The target is 3-hydroxydecanoyl-[acyl-carrier-protein] dehydratase from Pseudomonas putida.

Target sequence: MTKQHAFTREDLLRCSRGELFGPGNAQLPAPNMLMVDRITHISEEGGKYGKGELVAELDINPDLWFFACHFEGDPVMPGCLGLDAMWQLVGFFLGWQGLPGRGRALGSGEVKFFGQVLPEAKKVTYNIHIKRVLKGKLNMAIADGSVSVDGREIYTAEGLRVGVFTSTDNF

Starting minibinder sequence: SREIRFRVLSFEFEQSPDNYRLVMTIEMPDGSKYDVVIYDDNGKPGLKLYDENGRELPDGDEALFRDN

Predicted complex (target, then binder):
């Protein structure tokens, strides 16, 4: 079985509508909250742990909604949108592996912010390194992630945890 | 530049065709906790930060996460 290893914005929009992995499965947020324009690489065996990897990108321009309101006269991308995108990419990985259920972030270890995304930037890059996939009663992944802007790393996250759950499991 | 560190204790998430809401509860190194709320209310997206008493911090995300 051959899996797709790169995804366009249009593919991700299909995922945001539940059309990529099917109803009740991993689903990216609606377009205003979708902080990923493309996945340039996804694999089951890449990354620093050899257990899976995603590389994804967000194009930056001054017209993005958060620059107008966060904050007027002093625009900057909220760091937590980049953090949320990393969990969503881990959830995407679980759906991409064919695991059923909707994604839910379960927490993280240490998150560090040490740079910022300004309107003059061109591109944000997300790097996700899957550390472990647990399959059984609970399907989940543990990953490390980083965010870079124009080639400069600005965020790291250790131990991103995401599970996939059917609606009855989440009760 | 300054490094900001925290961990995420929990998430609550809700999405419908017209609405998106994510609440992440974060813990700073000193043990203080905040709720970060990311939302889209019928096409009006936004982000807010609340302290542990539920008080909105109008510039709080900037104070915690922006300094470079």
């Amino acid at each position: 079985m051959t899996k797709q290893h790169a995804f366009t914005r249009e593919d991700l929009l299909r995922c945001s509508r539940g059309e990529l992995f099917g109803p009740g499965n991993a689903q990216l947020p609606a377009p205003n909250m979708l902080m990923v324009d493309r996945i340039t690489h996804i694999s089951e065996e890449g990354g620093k742990y050899g257990k899976g990897e995603l590389v994804a990108e967000l194009d930056i321009n001054p017209d993005l909604w958060f620059f107008a309101c966060h904050f007027e006269g002093d625009p900057v991308m909220p760091g937590c949108l980049g953090l949320d995108a990393m969990w969503q990419l881990v959830g995407f990985f679980l759906g991409w592996q064919g695991l059923p259920g909707r994604g839910r972030a379960l927490g993280s270890g240490e998150v560090k912010f040490f740079g910022q995304v300004l309107p003059e930037a061109k591109k944000v890059t997300y790097n996700i390194h899957i550390k472990r996939v647990l399959k059984g009663k609970l399907n989940m992944a543990i990953a490390d992630g980083s965010v870079s802007v124009d080639g400069r790393e600005i965020y790291t996250a250790e131990g991103l945890r995401v599970g996939v759950f059917t609606s009855t499991d989440n009760f | 530049s300054r490094e900001i560190r925290f961990r995420v204790l929990s998430f609550e998430f809700e999405q419908s065709p017209d609405n998106y809401r994510l609440v992440m509860t974060i813990e700073m190194p000193d043990g203080s906790k905040y709720d970060v709320v990311i939302y889209d209310d019928n096409g009006k997206p936004g982000l807010k930060l609340y302290d542990e008493n539920g008080r909105e911090l109008p510039d709080g995300d900037e104070a915690l996460f922006r300094d470079n």

All structures and binding effects here are computed predictions, with nothing measured experimentally.

The first round puts proline in place of the binder's Phe6 and leucine in place of Asp59. Phe6 lies against target Leu83, Val111 and Phe113 and pairs its backbone with Val111, while Asp59 grazes target Phe71. The modelled interface deteriorates sharply, and no reliable pose emerges. Proline, lacking an amide hydrogen, plausibly breaks the strand pairing, though the two changes are not separated. The starting design remains the reference, which each round builds on until a variant beats it.

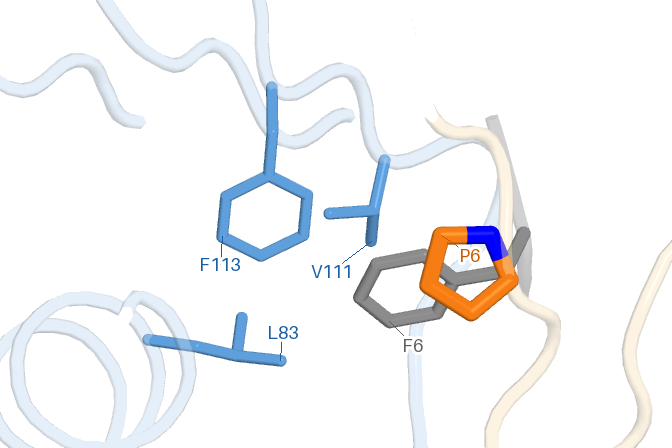
Proline in place of Phe6, with the old side chain gray, the new one orange, and target Leu83, Val111 and Phe113 blue. Each close-up shows one of several predicted models, with close polar atoms joined by dashes; the discussion ignores those that don't recur across predictions.

Next, isoleucine goes in place of both Glu3 and Glu62. Glu3 touches target Phe114 and forms a salt bridge with Lys112; Glu62 rests on target His70 and Phe71. Predicted binding is essentially unchanged. Ile3 keeps both neighbours and Ile62 keeps Phe71, so the salt bridge appears dispensable.

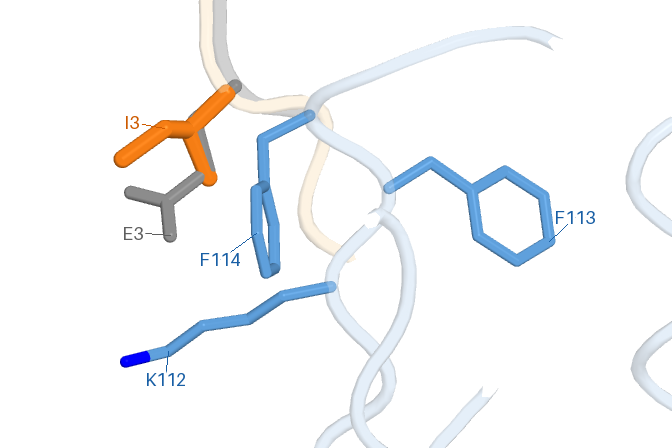
Isoleucine in place of Glu3, beside target Lys112, Phe113 and Phe114.

Round three tries arginine in place of Ser1, which only brushes target Phe114. The modelled interface neither improves nor deteriorates. The arginine finds no lasting partner, as one might expect at a loose chain end.

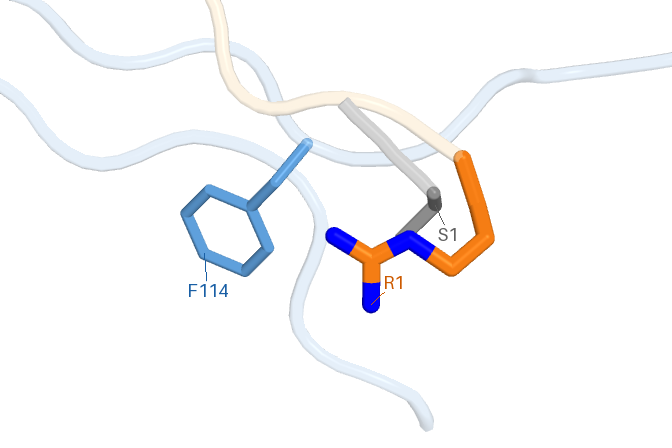
Arginine in place of Ser1, near target Phe114.

Arginine in place of Glu3, the neighbour of target Lys112 and Phe114, is predicted to diminish binding. There is no dependable pose to inspect, but since isoleucine is tolerated here, repulsion from Lys112 is a likelier cause than the missing salt bridge.

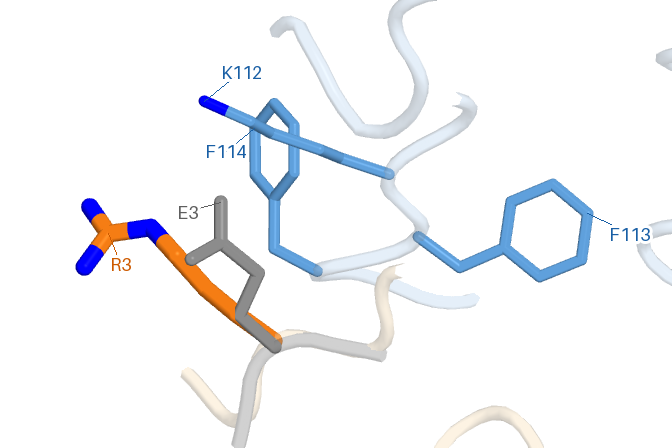
Arginine in place of Glu3, with target Lys112, Phe113 and Phe114.

Round five combines methionine in place of Phe11 with tryptophan in place of Gln15. Phe11 contacts target Trp87, Ala105 and Gly107, and Gln15 hydrogen-bonds to the backbone of target Ala30. Predicted binding holds level. Met11 still reaches Trp87 and Ala105, while Trp15 makes no consistent contact, suggesting that neither the ring nor that hydrogen bond is essential.

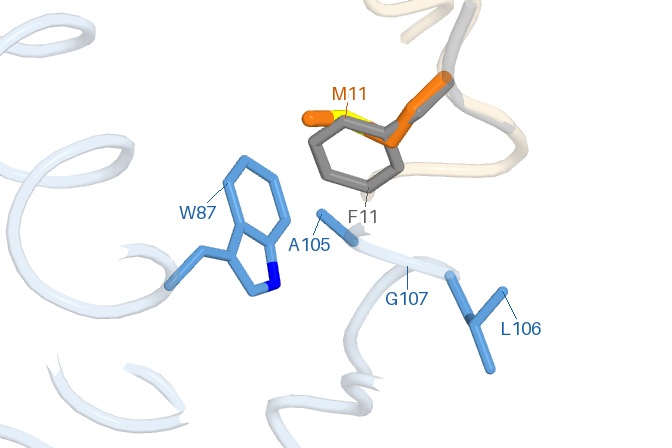
Methionine in place of Phe11, with target Trp87, Ala105 and Gly107.

Methionine then goes in place of both Phe6 and Pro45. The former occupies the target's Leu83, Val111 and Phe113 patch, and the latter sits against target Asn32 and Trp65. The pair is predicted to diminish binding greatly, leaving the binder's placement uncertain. Flexible chains may fit these sites less well than rings, but either change could be responsible.

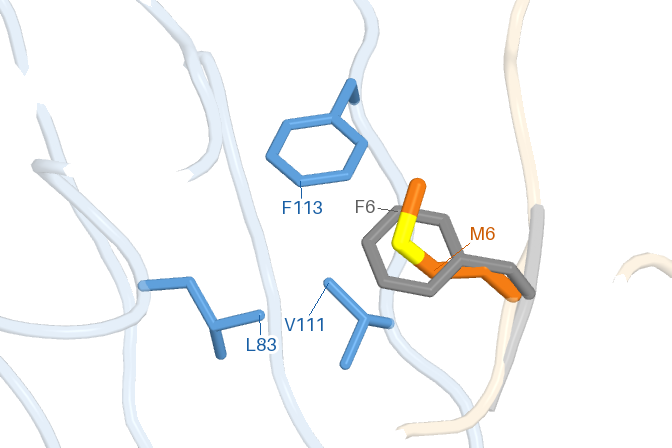
Methionine in place of Phe6, with target Leu83, Val111 and Phe113.

Round seven puts isoleucine in place of Val8 and valine in place of Phe65. Val8 touches target Trp87 and pairs its backbone with Ser108; Phe65 covers target Cys80 and Phe113. The modelled interface deteriorates, with no trustworthy pose. Crowding at position 8 and lost hydrophobic coverage at 65 are both plausible.

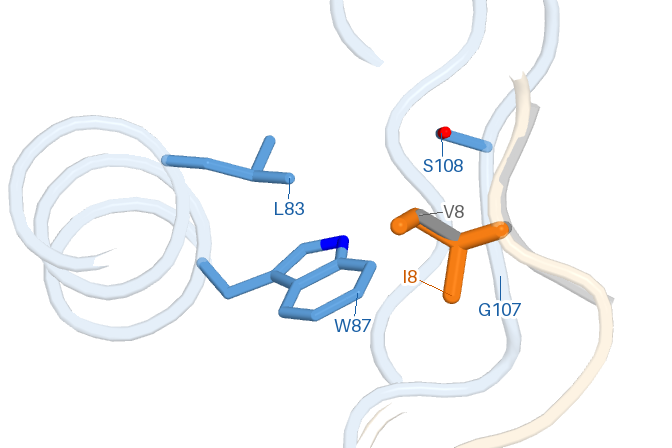
Isoleucine in place of Val8, with target Leu83, Trp87 and Ser108.

With proline in place of Leu22, a second-strand residue lying against target Asp84, the modelled interface deteriorates severely. No clear binding arrangement remains, probably because proline disrupts the binder's own sheet.

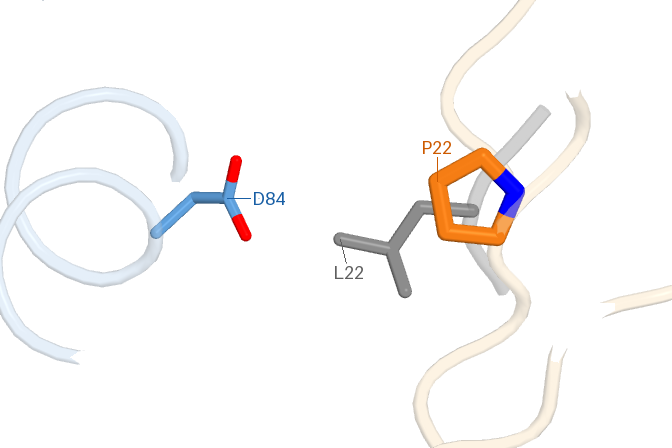
Proline in place of Leu22, beside target Asp84.

Round nine tries methionine in place of Val8, next to target Trp87 and Ser108, and asparagine in place of Gln15, the partner of target Ala30. Together they are predicted to diminish binding, and the pose is unresolved. Both variants that enlarge Val8 lose ground, hinting at limited room, although each carries a second change.

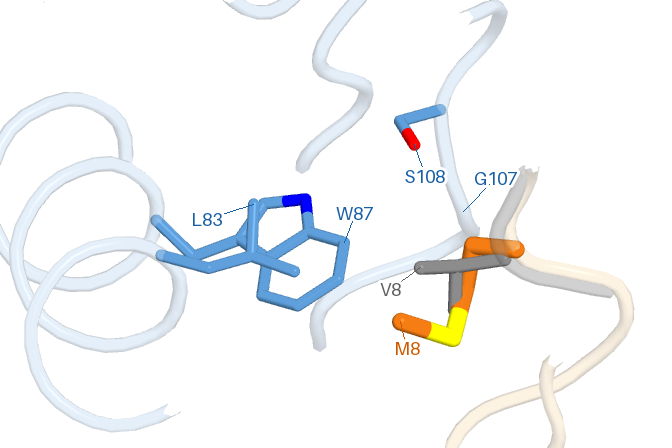
Methionine in place of Val8, with target Leu83, Trp87 and Ser108.

Serine in place of Arg5, which lies along target Glu110 and Lys112, leaves predicted binding about where it was. Ser5 hydrogen-bonds to Glu110, perhaps making up for the lost packing.

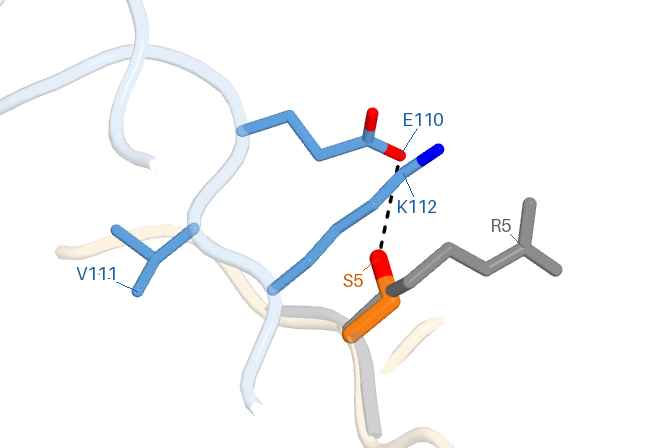
Serine in place of Arg5, with target Glu110, Val111 and Lys112.

Round eleven puts threonine in place of Phe11, whose ring meets target Trp87, Ala105 and Gly107. This is predicted to boost binding substantially, and the variant becomes the reference. Thr11 hydrogen-bonds to the backbone of target Ala105, and its own backbone bonds to target Arg104. Elsewhere, binder Arg7, Val8 and Leu22 gain packing against target Gly109, Ser108 and Trp87, respectively. A small, strand-favoring residue with a hydroxyl probably lets the two strands settle together in a way that neither phenylalanine nor methionine allows.

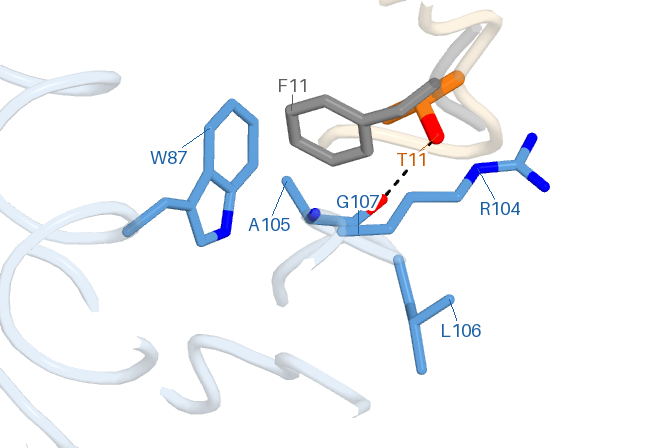
Threonine in place of Phe11, with target Trp87, Arg104, Ala105 and Gly107.

On this background come leucine in place of Gln15, which now hydrogen-bonds to target Arg102, and serine in place of Asp40, which bonds to target Asn32 and touches Met33. The modelled interface deteriorates markedly. Ser40 retains the hydrogen bond and the Met33 contact, but Leu15 hardly reaches Arg102, and binder Val8 loosens against target Ser108. Losing the Arg102 bond may matter, since the earlier tolerance of tryptophan came when Gln15 had a different partner, but serine could share the blame.

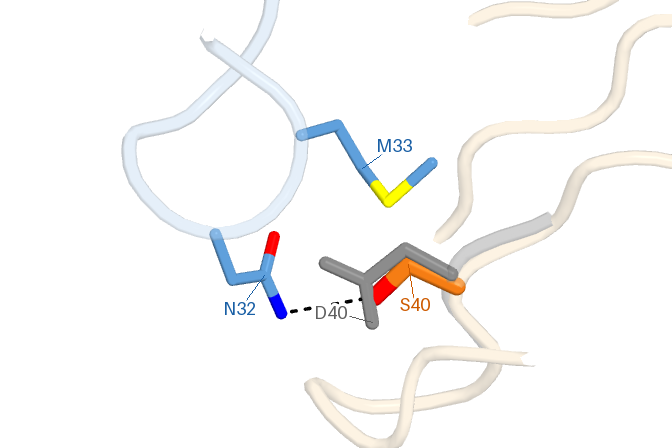
Serine in place of Asp40, with target Asn32 and Met33.

Round thirteen puts isoleucine in place of Pro45, against target Asn32 and Trp65, and phenylalanine in place of Asp59, against target Phe71. The combination is predicted to diminish binding. Both keep their neighbours and Ile45 adds target Met33, yet binder Val8 loses contacts with target Ser108, as does binder Ile38 with target Asp84. The extra bulk may shift the binder at the expense of its first strand.

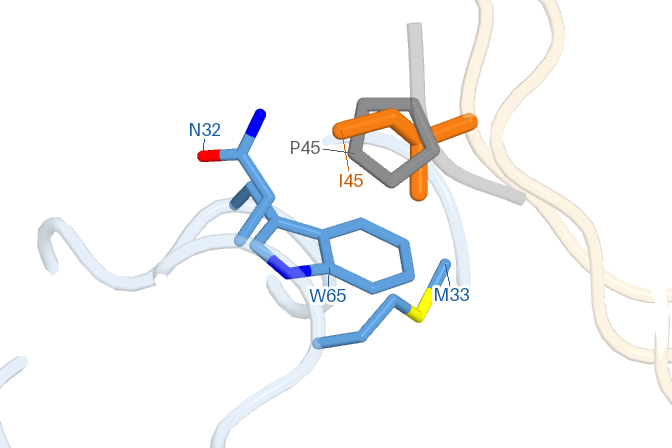
Isoleucine in place of Pro45, with target Asn32, Met33 and Trp65.

When methionine goes in place of Arg5, which in this reference leans on target Lys112, the modelled interface deteriorates. Met5 touches both target Glu110 and Lys112, while binder Asp40 loses packing against target Asn32. The contacts offer no clear explanation, though serine's earlier tolerance suggests that this charged surface prefers a polar neighbour.

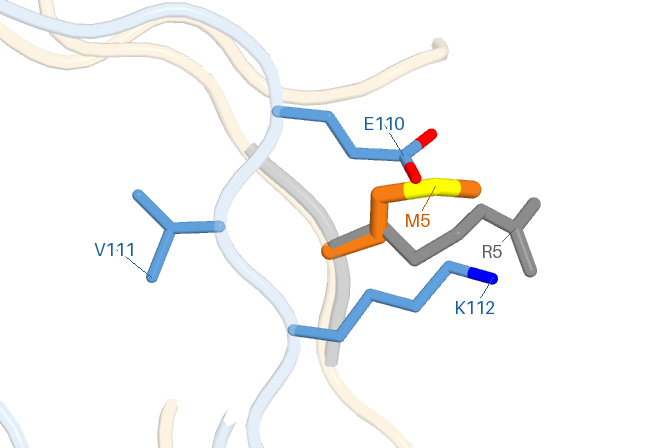
Methionine in place of Arg5, with target Glu110, Val111 and Lys112.

Round fifteen tries leucine in place of Phe6, on target Leu83, Val111 and Phe113. Predicted binding barely moves, and the reference keeps phenylalanine. Leu6 gives up Leu83 but preserves the other contacts and the backbone pairing, so aromaticity seems unnecessary.

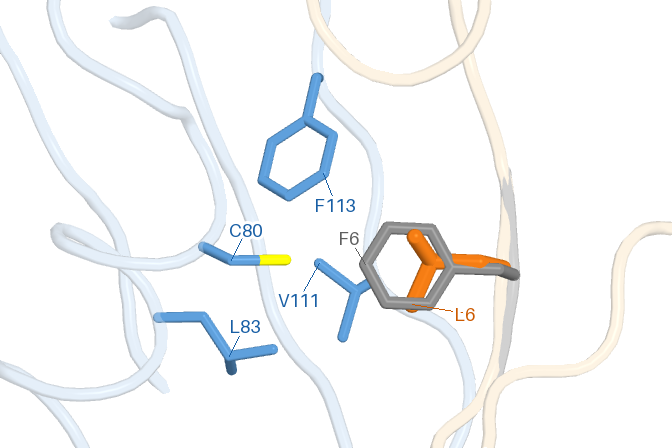
Leucine in place of Phe6, with target Cys80, Leu83, Val111 and Phe113.

Round sixteen puts leucine in place of Asp61 and arginine in place of Glu62, helix residues with no persistent target contact in the reference. The modelled interface improves, and both changes are kept. Leu61 and Arg62 each meet target Phe71, and Arg62 forms a salt bridge with target Asp74, while a few contacts shift elsewhere. Covering the ring and removing two negative charges near an acidic loop probably help, though neither change can be credited alone.

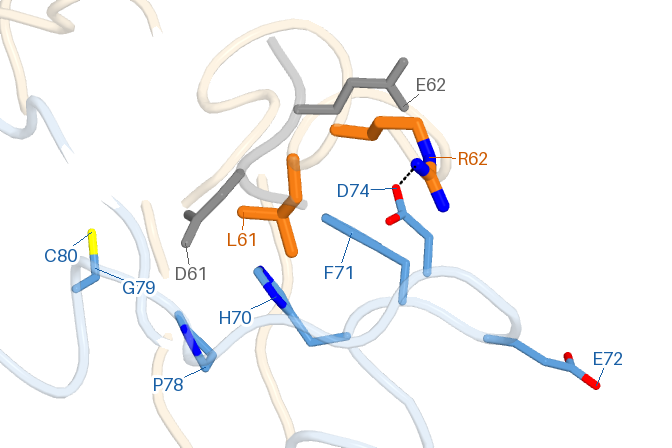
Leucine in place of Asp61 and arginine in place of Glu62, with target His70, Phe71, Glu72 and Asp74.

The best design of the series carries Thr11, Leu61 and Arg62, which together are predicted to boost binding greatly over the start.

Final sequence: SREIRFRVLSTEFEQSPDNYRLVMTIEMPDGSKYDVVIYDDNGKPGLKLYDENGRELPDGLRALFRDN

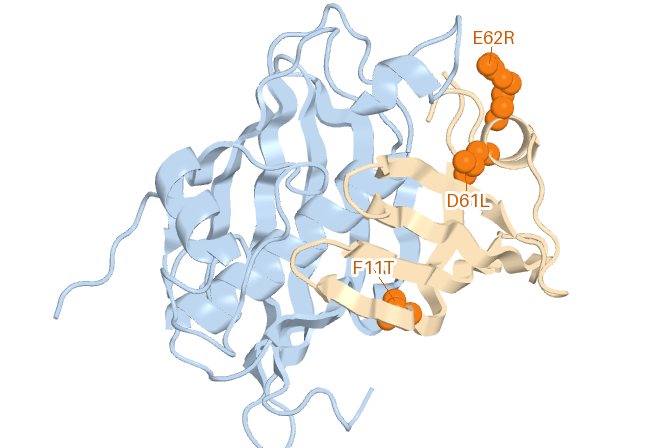
The whole final complex, with the target pale blue, the binder pale orange and side chains that differ from the start as orange spheres.

The predictions favor a binder whose first strand pairs, through the backbones of residues 4, 6 and 8, with target Phe113, Val111 and Ser108. Along that strand they favor phenylalanine or leucine at 6, probably a compact valine at 8, and above all threonine at 11, bonding to the target backbone. Position 5 does better polar, and glutamine at 15 seems worth keeping once it reaches target Arg102.

Beyond that strand, the best model covers target Cys80, Leu81, Leu83 and Trp87 with hydrophobic binder residues 22, 24, 36, 38 and 65, while binder Tyr20 and Asp40 hydrogen-bond to target Asp84 and Asn32; most of these roles rest on modelled contacts alone. On the helix, the predictions favor leucine at 61 with arginine at 62, facing target Phe71 and Asp74. They argue against proline at 6 or 22, a positive charge at 3 and, more tentatively, larger side chains at 8 or 45.